The target is eukaryotic translation initiation factor 5A from land plants (Embryophyta).

Target sequence: MSDEEHHFEHKAESGASKTYPQQAGTIRKNSYIVIKGRPCKVVEVSTSKTGKHGHAKCHFVGIDIFTGKKLEDIVPSSHNCDVPEVVRTDYQLIDISEDGFVSLLTESGETKDDLRLPTDEPLHTQIKDGFAEGKDLIMTVMSAMGEEQICAVKDIGPK

Starting minibinder sequence: MKESEKEKEKKKEKEIERLLNKLERLARLYEVAIAKLKEKGDEEGIEKVKKYFERKMSEALEELLEAIAQ

Co-folded model of the target and the binder:
């Protein structure tokens, strides 16, 4: 009934979608962890032993790298957690459309049009002002678990 | 002269300058993209990028003509 299949997972995006297992006790502050299905950056890690004969447990506090929402989990230190692959890719900014989408030039010479300007006010303003001034801008796109977001901008200017 | 007329004229000049800069950027980035695609021999990619930049340049030119006409 169910057959062995060759799978082709070709997404046209240059984003990361993978996770890999890592023992909870080895996960440190400022690394990444999946909490409740979300890619998070760890901001706190503590370890406690519950009861007289309990095994060590890790308490993780993380910030969702896309939404900024605080999430927590408690995992036995000997168990595996999922750790997301987090990739940052730089693109040159081609254009900003009136509806807030950006057009990006990839390193390979292709175009990418599917992202909106970020909602983070300092970053949004920096991008809009730099573009309006005619600056050559490099946009950093963060990708994890099939999601992408512009997370940084820099001016490479001709001088 | 009314201040609203002076403000409108300054806004028009800024819009024209913005669109001219945009056209220059599109031309420069087109050359960069084509060079990269030629280096890797991606003929299909070249055709796609050509159509993409032709569309973007046409749109920017239309905006520029509208801004000049008012």
């Amino acid at each position: 009934m169910s057959d062995e299949e060759h799978h082709f997972e070709h997404k046209a995006e240059s984003g990361a979608s993978k996770t890999y297992p890592q023992q909870a006790g080895t996960i440190r502050k400022n690394s990444y962890i999946v909490i409740k299905g979300r890619p998070c950056k760890v901001v706190e890690v503590s370890t406690s032993k519950t009861g007289k004969h309990g095994h060590a447990k890790c308490h993780f506090v993380g910030i969702d790298i896309f939404t900024g929402k605080k999430l927590e989990d408690i995992v036995p230190s000997s168990h595996n957690c999922d750790v997301p692959e987090v990739v940052r890719t730089d693109y040159q900014l081609i254009d900003i459309s009136e509806d807030g989408f950006v057009s990006l030039l990839t390193e390979s010479g292709e175009t990418k049009d599917d992202l909106r300007l970020p909602t983070d006010e300092p970053l949004h303003t920096q991008i809009k002002d730099g573009f309006a001034e005619g600056k050559d801008l490099i946009m950093t796109v963060m990708s994890a678990m099939g999601e992408e977001q512009i997370c940084a901008v820099k001016d490479i200017g001709p001088k | 002269m009314k201040e609203s007329e002076k403000e409108k004229e300054k806004k028009k000049e800024k819009e024209i300058e913005r669109l001219l800069n945009k056209l220059e950027r599109l031309a420069r980035l087109y050359e960069v993209a084509i060079a990269k695609l030629k280096e890797k021999g991606d003929e299909e990619g070249i055709e796609k990028v050509k159509k993409y930049f032709e569309r973007k340049m046409s749109e920017a030119l239309e905006e520029l003509l509208e801004a000049i006409a008012q």

All structures and binding effects described here come from computation, and none is an experimental result.

The starting design serves as the template, the best design so far, and the first mutant makes four changes to it: L29M, K36E, D42S and Y52E. In the template, L29 rests on target Q92, I94 and L105, K36 lies along the target's E107–G109 loop, D42 sits near the like-charged target E110, and Y52 hydrogen-bonds to target S103 and D113. Predicted affinity falls sharply. No reliable pose emerges, perhaps because two new glutamates face an already acidic surface.

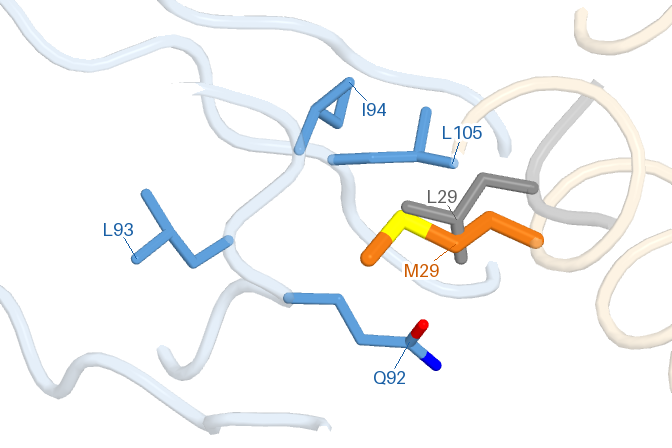
L29M beside target Q92, L93, I94 and L105, with the old side chain in gray, the new one in orange and target residues in blue. Dashes in these pictures mark polar contacts in a single prediction; a bond that most other predictions lack is treated as absent in the text.

The next mutant combines R25K, L29A, L37Q and Y52R. Binder R25 leans on target F131 and L37 on target G109, while L29 and Y52 lie against the target's strands. A large drop in affinity is expected. The binder shifts: K25 pairs with target D136, R52 turns to target E110, A29 retains only target L105, and Q37 hardly reaches the surface. The new salt bridges apparently cannot replace the lost nonpolar packing.

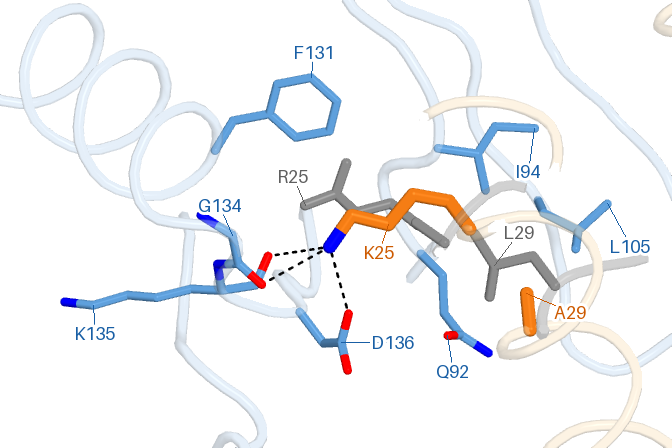
R25K and L29A with target Q92, I94, L105, F131 and D136.

K48R changes a second-helix lysine that has no lasting contact with the target. It is expected to reduce affinity. R48 gains a salt bridge to target E110 and a hydrogen bond to the target S108 backbone, but binder L29, A33 and K36 all lose contacts. The added pairing may come at the expense of the first helix's fit.

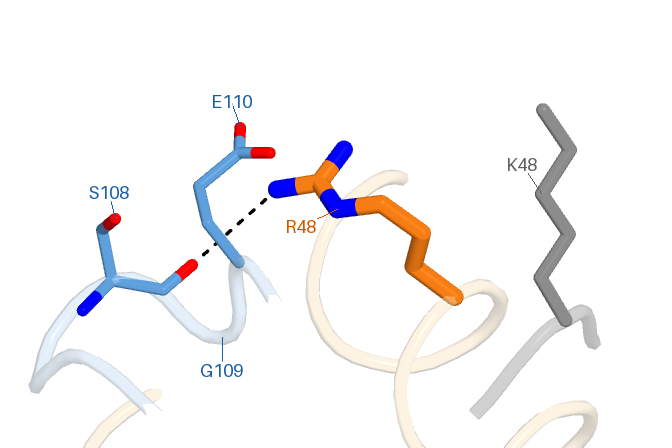
K48R with target S108, G109 and E110.

R25Y, D42Y, Y52Q and F53L are tried together. They replace the arginine on target F131, the aspartate near target E110 and two neighboring aromatics, of which F53 sits against target I94. Predicted affinity falls steeply. The model cannot place this mutant with confidence; losing both rings from the second helix is one plausible cause.

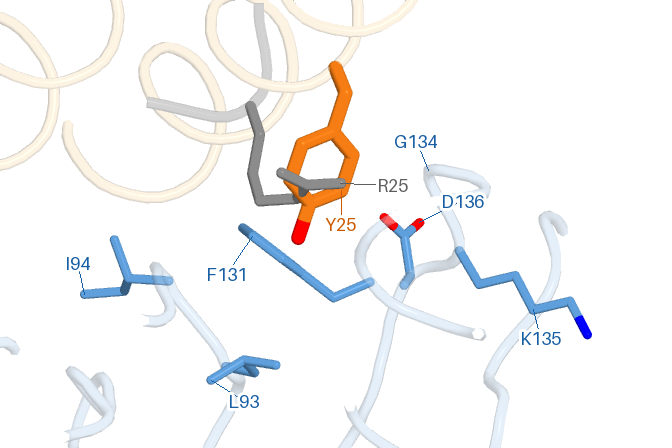
R25Y with target I94, F131 and D136.

Another mutant carries K6E, K36R, Y52M and E54K. Binder K6 and E54 make no regular target contact, whereas K36 hydrogen-bonds to the target E107 backbone and Y52 covers target T111 and D113. Affinity is expected to be much lower. M52 packs against target I94 and T111, but R36 moves to target Q92, and in the shifted pose binder A33 and L37 leave target G109. That separation probably contributes.

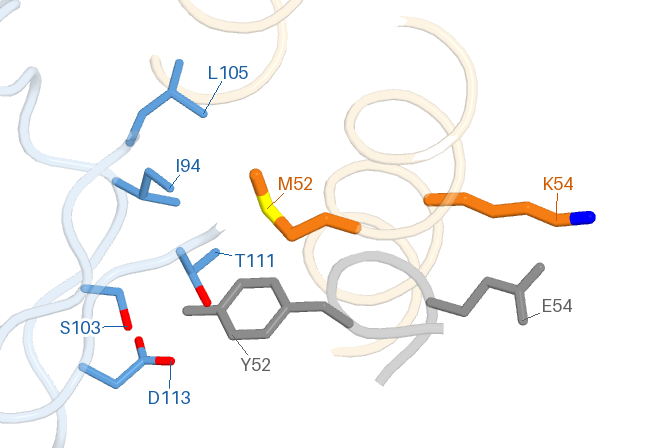
Y52M and E54K with target I94, S103, L105, T111 and D113.

A33P replaces a small first-helix residue that sits against target G109. This change is expected to reduce affinity greatly. P33 meets target L105 instead, the binder slides, and K36 loses its hydrogen bond to the target backbone. Proline lacks the amide hydrogen a helix needs, so it likely distorts this stretch.

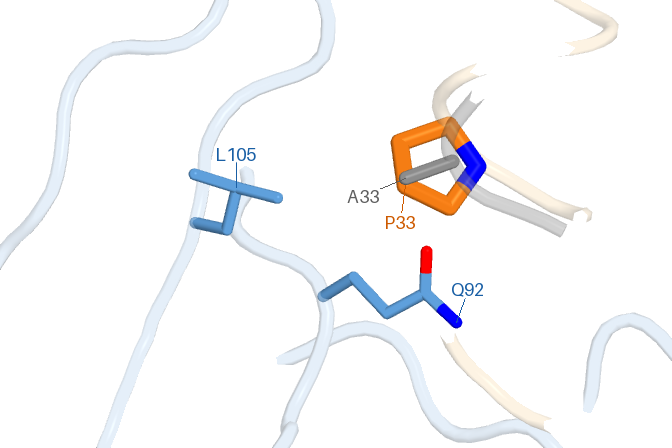
A33P with target Q92 and L105, the old binder overlaid on the new pose.

R28F, A33G, L37N and F53V alter the salt bridge from R28 to target D136, the packing of A33 and L37 on target G109, and that of F53 on target I94. Predicted affinity drops far below the template's. The binder docks differently, with N37 hydrogen-bonded to target G109 and T111 and the other three making little or no contact. Several supports seem to go at once.

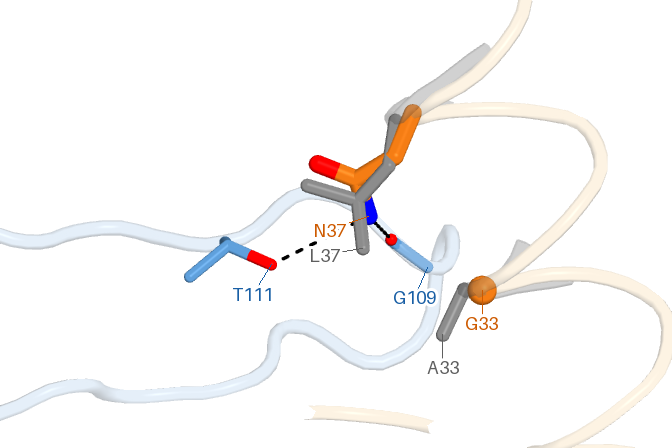
L37N and A33G with target G109 and T111, the old binder overlaid on the new pose.

Next come K36I, E47A, Y52F and K56L. K36 and Y52 both hydrogen-bond to the target, K56 pairs with target D95, and E47 has no consistent partner. Predicted affinity is essentially unchanged, and the template stays. I36 still lies on target S108 and G109, F52 on target I94, S103 and T111, and L56 on target D95. Packing may substitute for the polar bonds, or gains and losses may cancel.

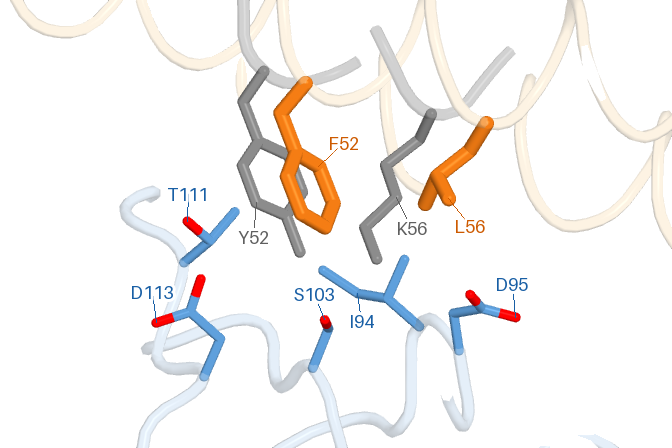
Y52F and K56L with target I94, D95, S103, T111 and D113.

K22A, R25D, R28H and L37Q all fall on the first helix. K22 and R28 pair with target D95 and D136, R25 rests on target F131, and L37 on target G109. The mutant is expected to reduce affinity. It takes a different pose, with positions 22, 25 and 28 disengaged and Q37 only grazing the target. Removing positive charge opposite the target's aspartates is a likely reason.

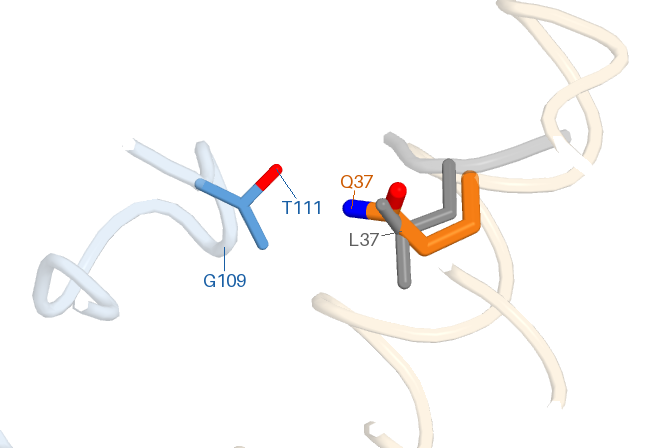
L37Q with target G109 and T111, the old binder overlaid on the new pose.

Y52R, now on its own, replaces the ring that contacts target S103, T111 and D113. The predicted loss of affinity is large. Although arginine could in principle pair with target D113, no dependable pose is found, suggesting that this site needs a flat ring more than a complementary charge.

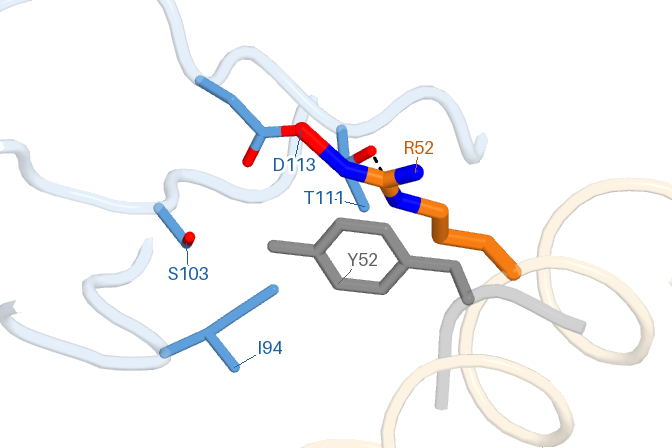
Y52R with target I94, S103, T111 and D113.

L37S swaps the leucine on target G109 for a small polar residue. Predicted affinity falls. S37 only brushes target S108 and G109, and binder K36 loses its hydrogen bond to target E107. Glycine leaves the target backbone exposed, and serine is probably too short to cover it.

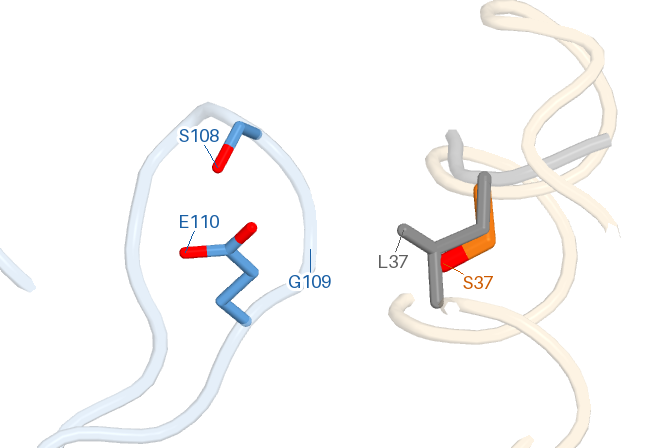
L37S with target S108, G109 and E110.

R25E, A33T, K36Y and Y52N change the residues on target F131, G109, the E107 backbone and the S103/D113 patch, respectively. They are expected to reduce affinity severely. With no trustworthy pose, the cause is unclear, though the mutant both loses the ring at 52 and reverses the charge at 25.

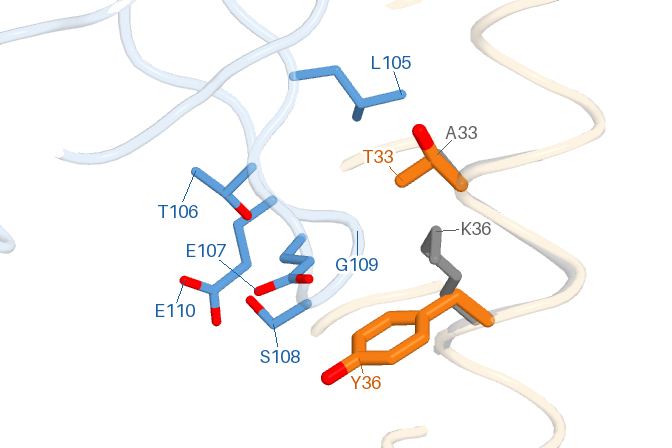
K36Y and A33T with target L105 through E110, the mutant overlaid on the template's pose.

R25Y returns alongside L26P, V32T and F53I. R25 touches target F131, V32 touches target L105, and F53 sits on target I94, which L26 only skims. Predicted affinity is far lower. The complex cannot be modelled reliably, and a proline within the first helix is one suspect among the four changes.

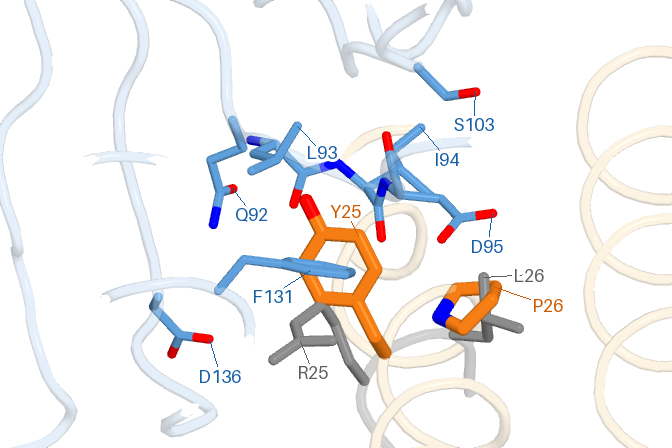
R25Y and L26P with target Q92, I94, D95, F131 and D136, the mutant overlaid on the template's pose.

R28F alone replaces the arginine paired with target D136. Affinity is expected to decline. F28 finds no stable partner, so the mutant appears to give up a salt bridge and get nothing back.

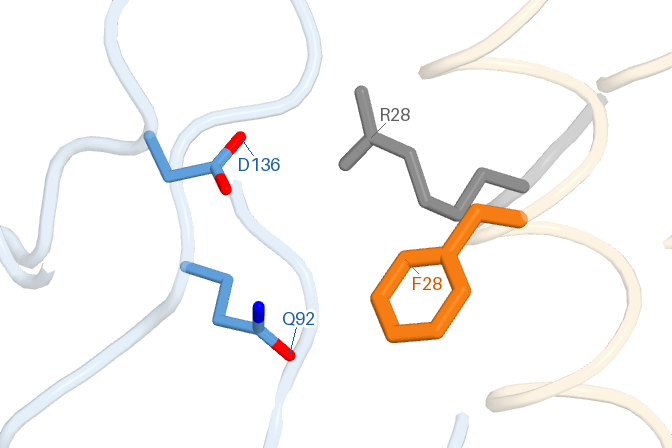
R28F with target Q92 and D136.

Y52F alone removes the hydroxyl from the tyrosine that hydrogen-bonds to target S103 and D113. It is expected to enhance affinity, and this mutant becomes the template. F52 packs against target I94, S103 and T111. Those hydrogen bonds are evidently dispensable, and a purely nonpolar ring may settle better against the isoleucine.

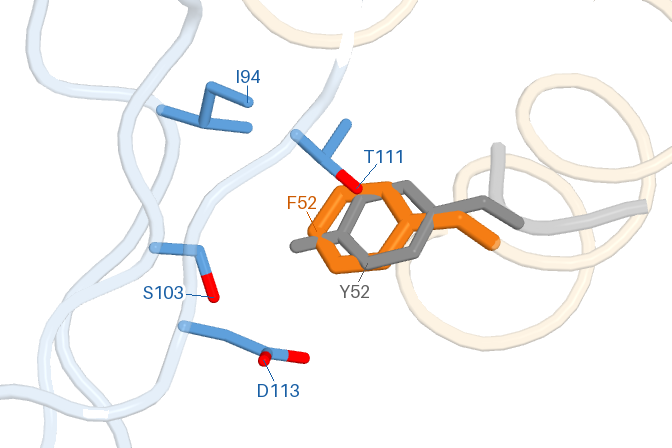
Y52F with target I94, S103, T111 and D113.

The new template receives R25F, L29A, K36L and L37A. Here R25 contacts target F131, L29 contacts target Q92 and I94, and K36 and L37 hold the target's E107–G109 loop. Predicted affinity plunges. No convincing pose remains, plausibly because trimming both leucines removes much of the first helix's packing.

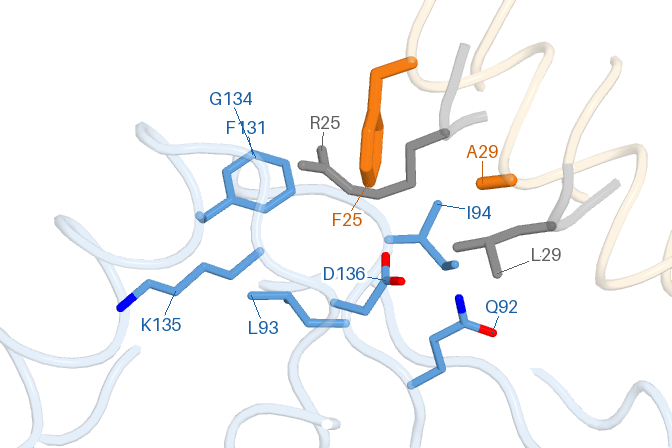
R25F and L29A with target Q92, I94, F131 and D136.

L37A, D42E, F52Y and F53W change the leucine on target G109, the acid near target E110 and both phenylalanines on target I94. A large reduction in affinity is predicted. The binder has no well-defined placement. Since the starting design accommodates Y52, the shortened residue 37 or the bulky W53 seems a likelier cause.

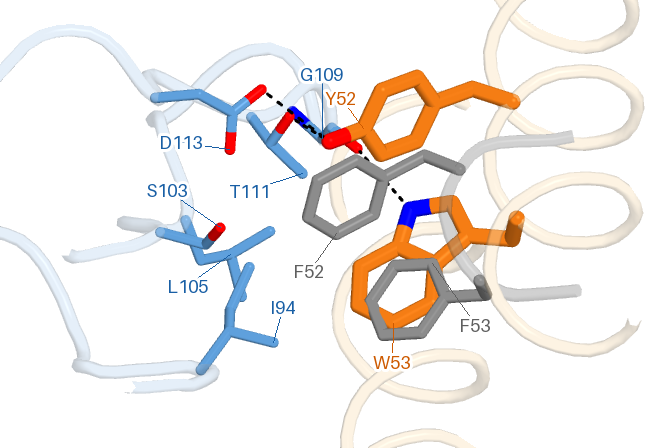
F52Y and F53W with target I94, S103, L105 and T111.

R18M, K22R, E54K and E63R are made together. R18 rests on target A132, K22 pairs with target D95, E54 has no regular contact, and E63 sits near the like-charged target E98. Predicted affinity rises, and the mutant becomes the template. R63 forms a salt bridge with target E98, while R22 keeps target D95 and adds a hydrogen bond to the target I96 backbone. M18 hardly touches the target and K54 stays free, but binder R25 gains contacts with target I94 and K135. Better charge matching is a reasonable explanation, though no change is tested separately.

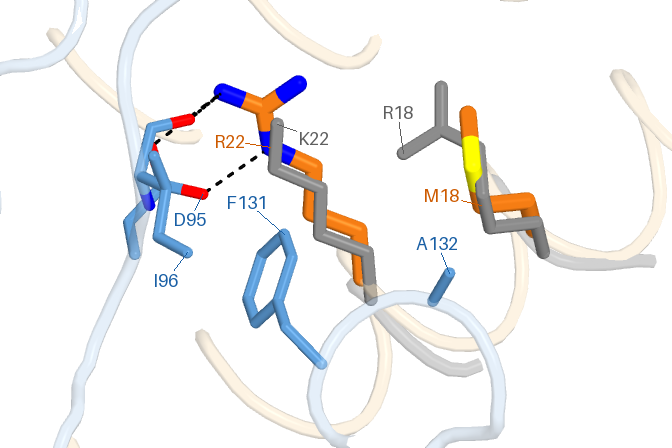
K22R and R18M with target D95, I96, F131 and A132.

L26F, R28Y, F52N and F53L alter the three residues around target I94 and the arginine paired with target D136. The mutant is expected to reduce affinity substantially. F26 reaches target I94 and D95, and Y28 hydrogen-bonds to target D136, but N52 moves toward target G109 and L53 scarcely meets target I94. The pose shifts, and the added ring apparently cannot replace the two removed.

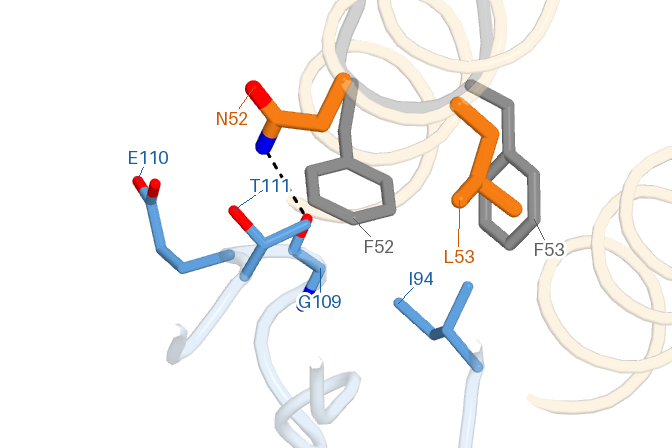
F52N and F53L with target I94, G109, E110 and T111, the old binder overlaid on the new pose.

The best design carries Y52F together with R18M, K22R, E54K and E63R. Its predicted affinity is much higher than the starting design's, and its interface is modelled with confidence.

Final sequence: MKESEKEKEKKKEKEIEMLLNRLERLARLYEVAIAKLKEKGDEEGIEKVKKFFKRKMSEALERLLEAIAQ

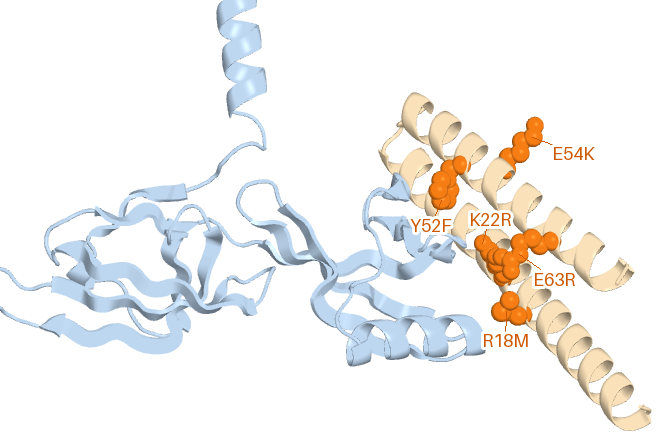
The final complex, with the target in pale blue, the binder in pale orange and side chains that differ from the start as orange spheres.

The predictions favor a nonpolar center on target I94, built from binder L29, F52 and F53. Position 52 prefers phenylalanine to tyrosine, and every nonaromatic replacement comes with lower predicted affinity. The case for L29 and F53 is less direct, since they change only in combinations. Against target G109, the models favor a small, helix-friendly A33 and a larger, nonpolar L37, with K36 reaching the target E107 backbone.

Around this center, the predictions favor positive side chains facing the target's acids: binder R22 and K56 at D95, R25 and R28 at D136, K40 at E110 and R63 at E98. R25 also packs against target I94 and F131, and binder E24 pairs with target K159. They disfavor proline in the first helix, shrinking the packing residues and removing the charge at 28. An extra salt bridge can also lower predicted affinity, as with K48R, where existing contacts give way as it forms.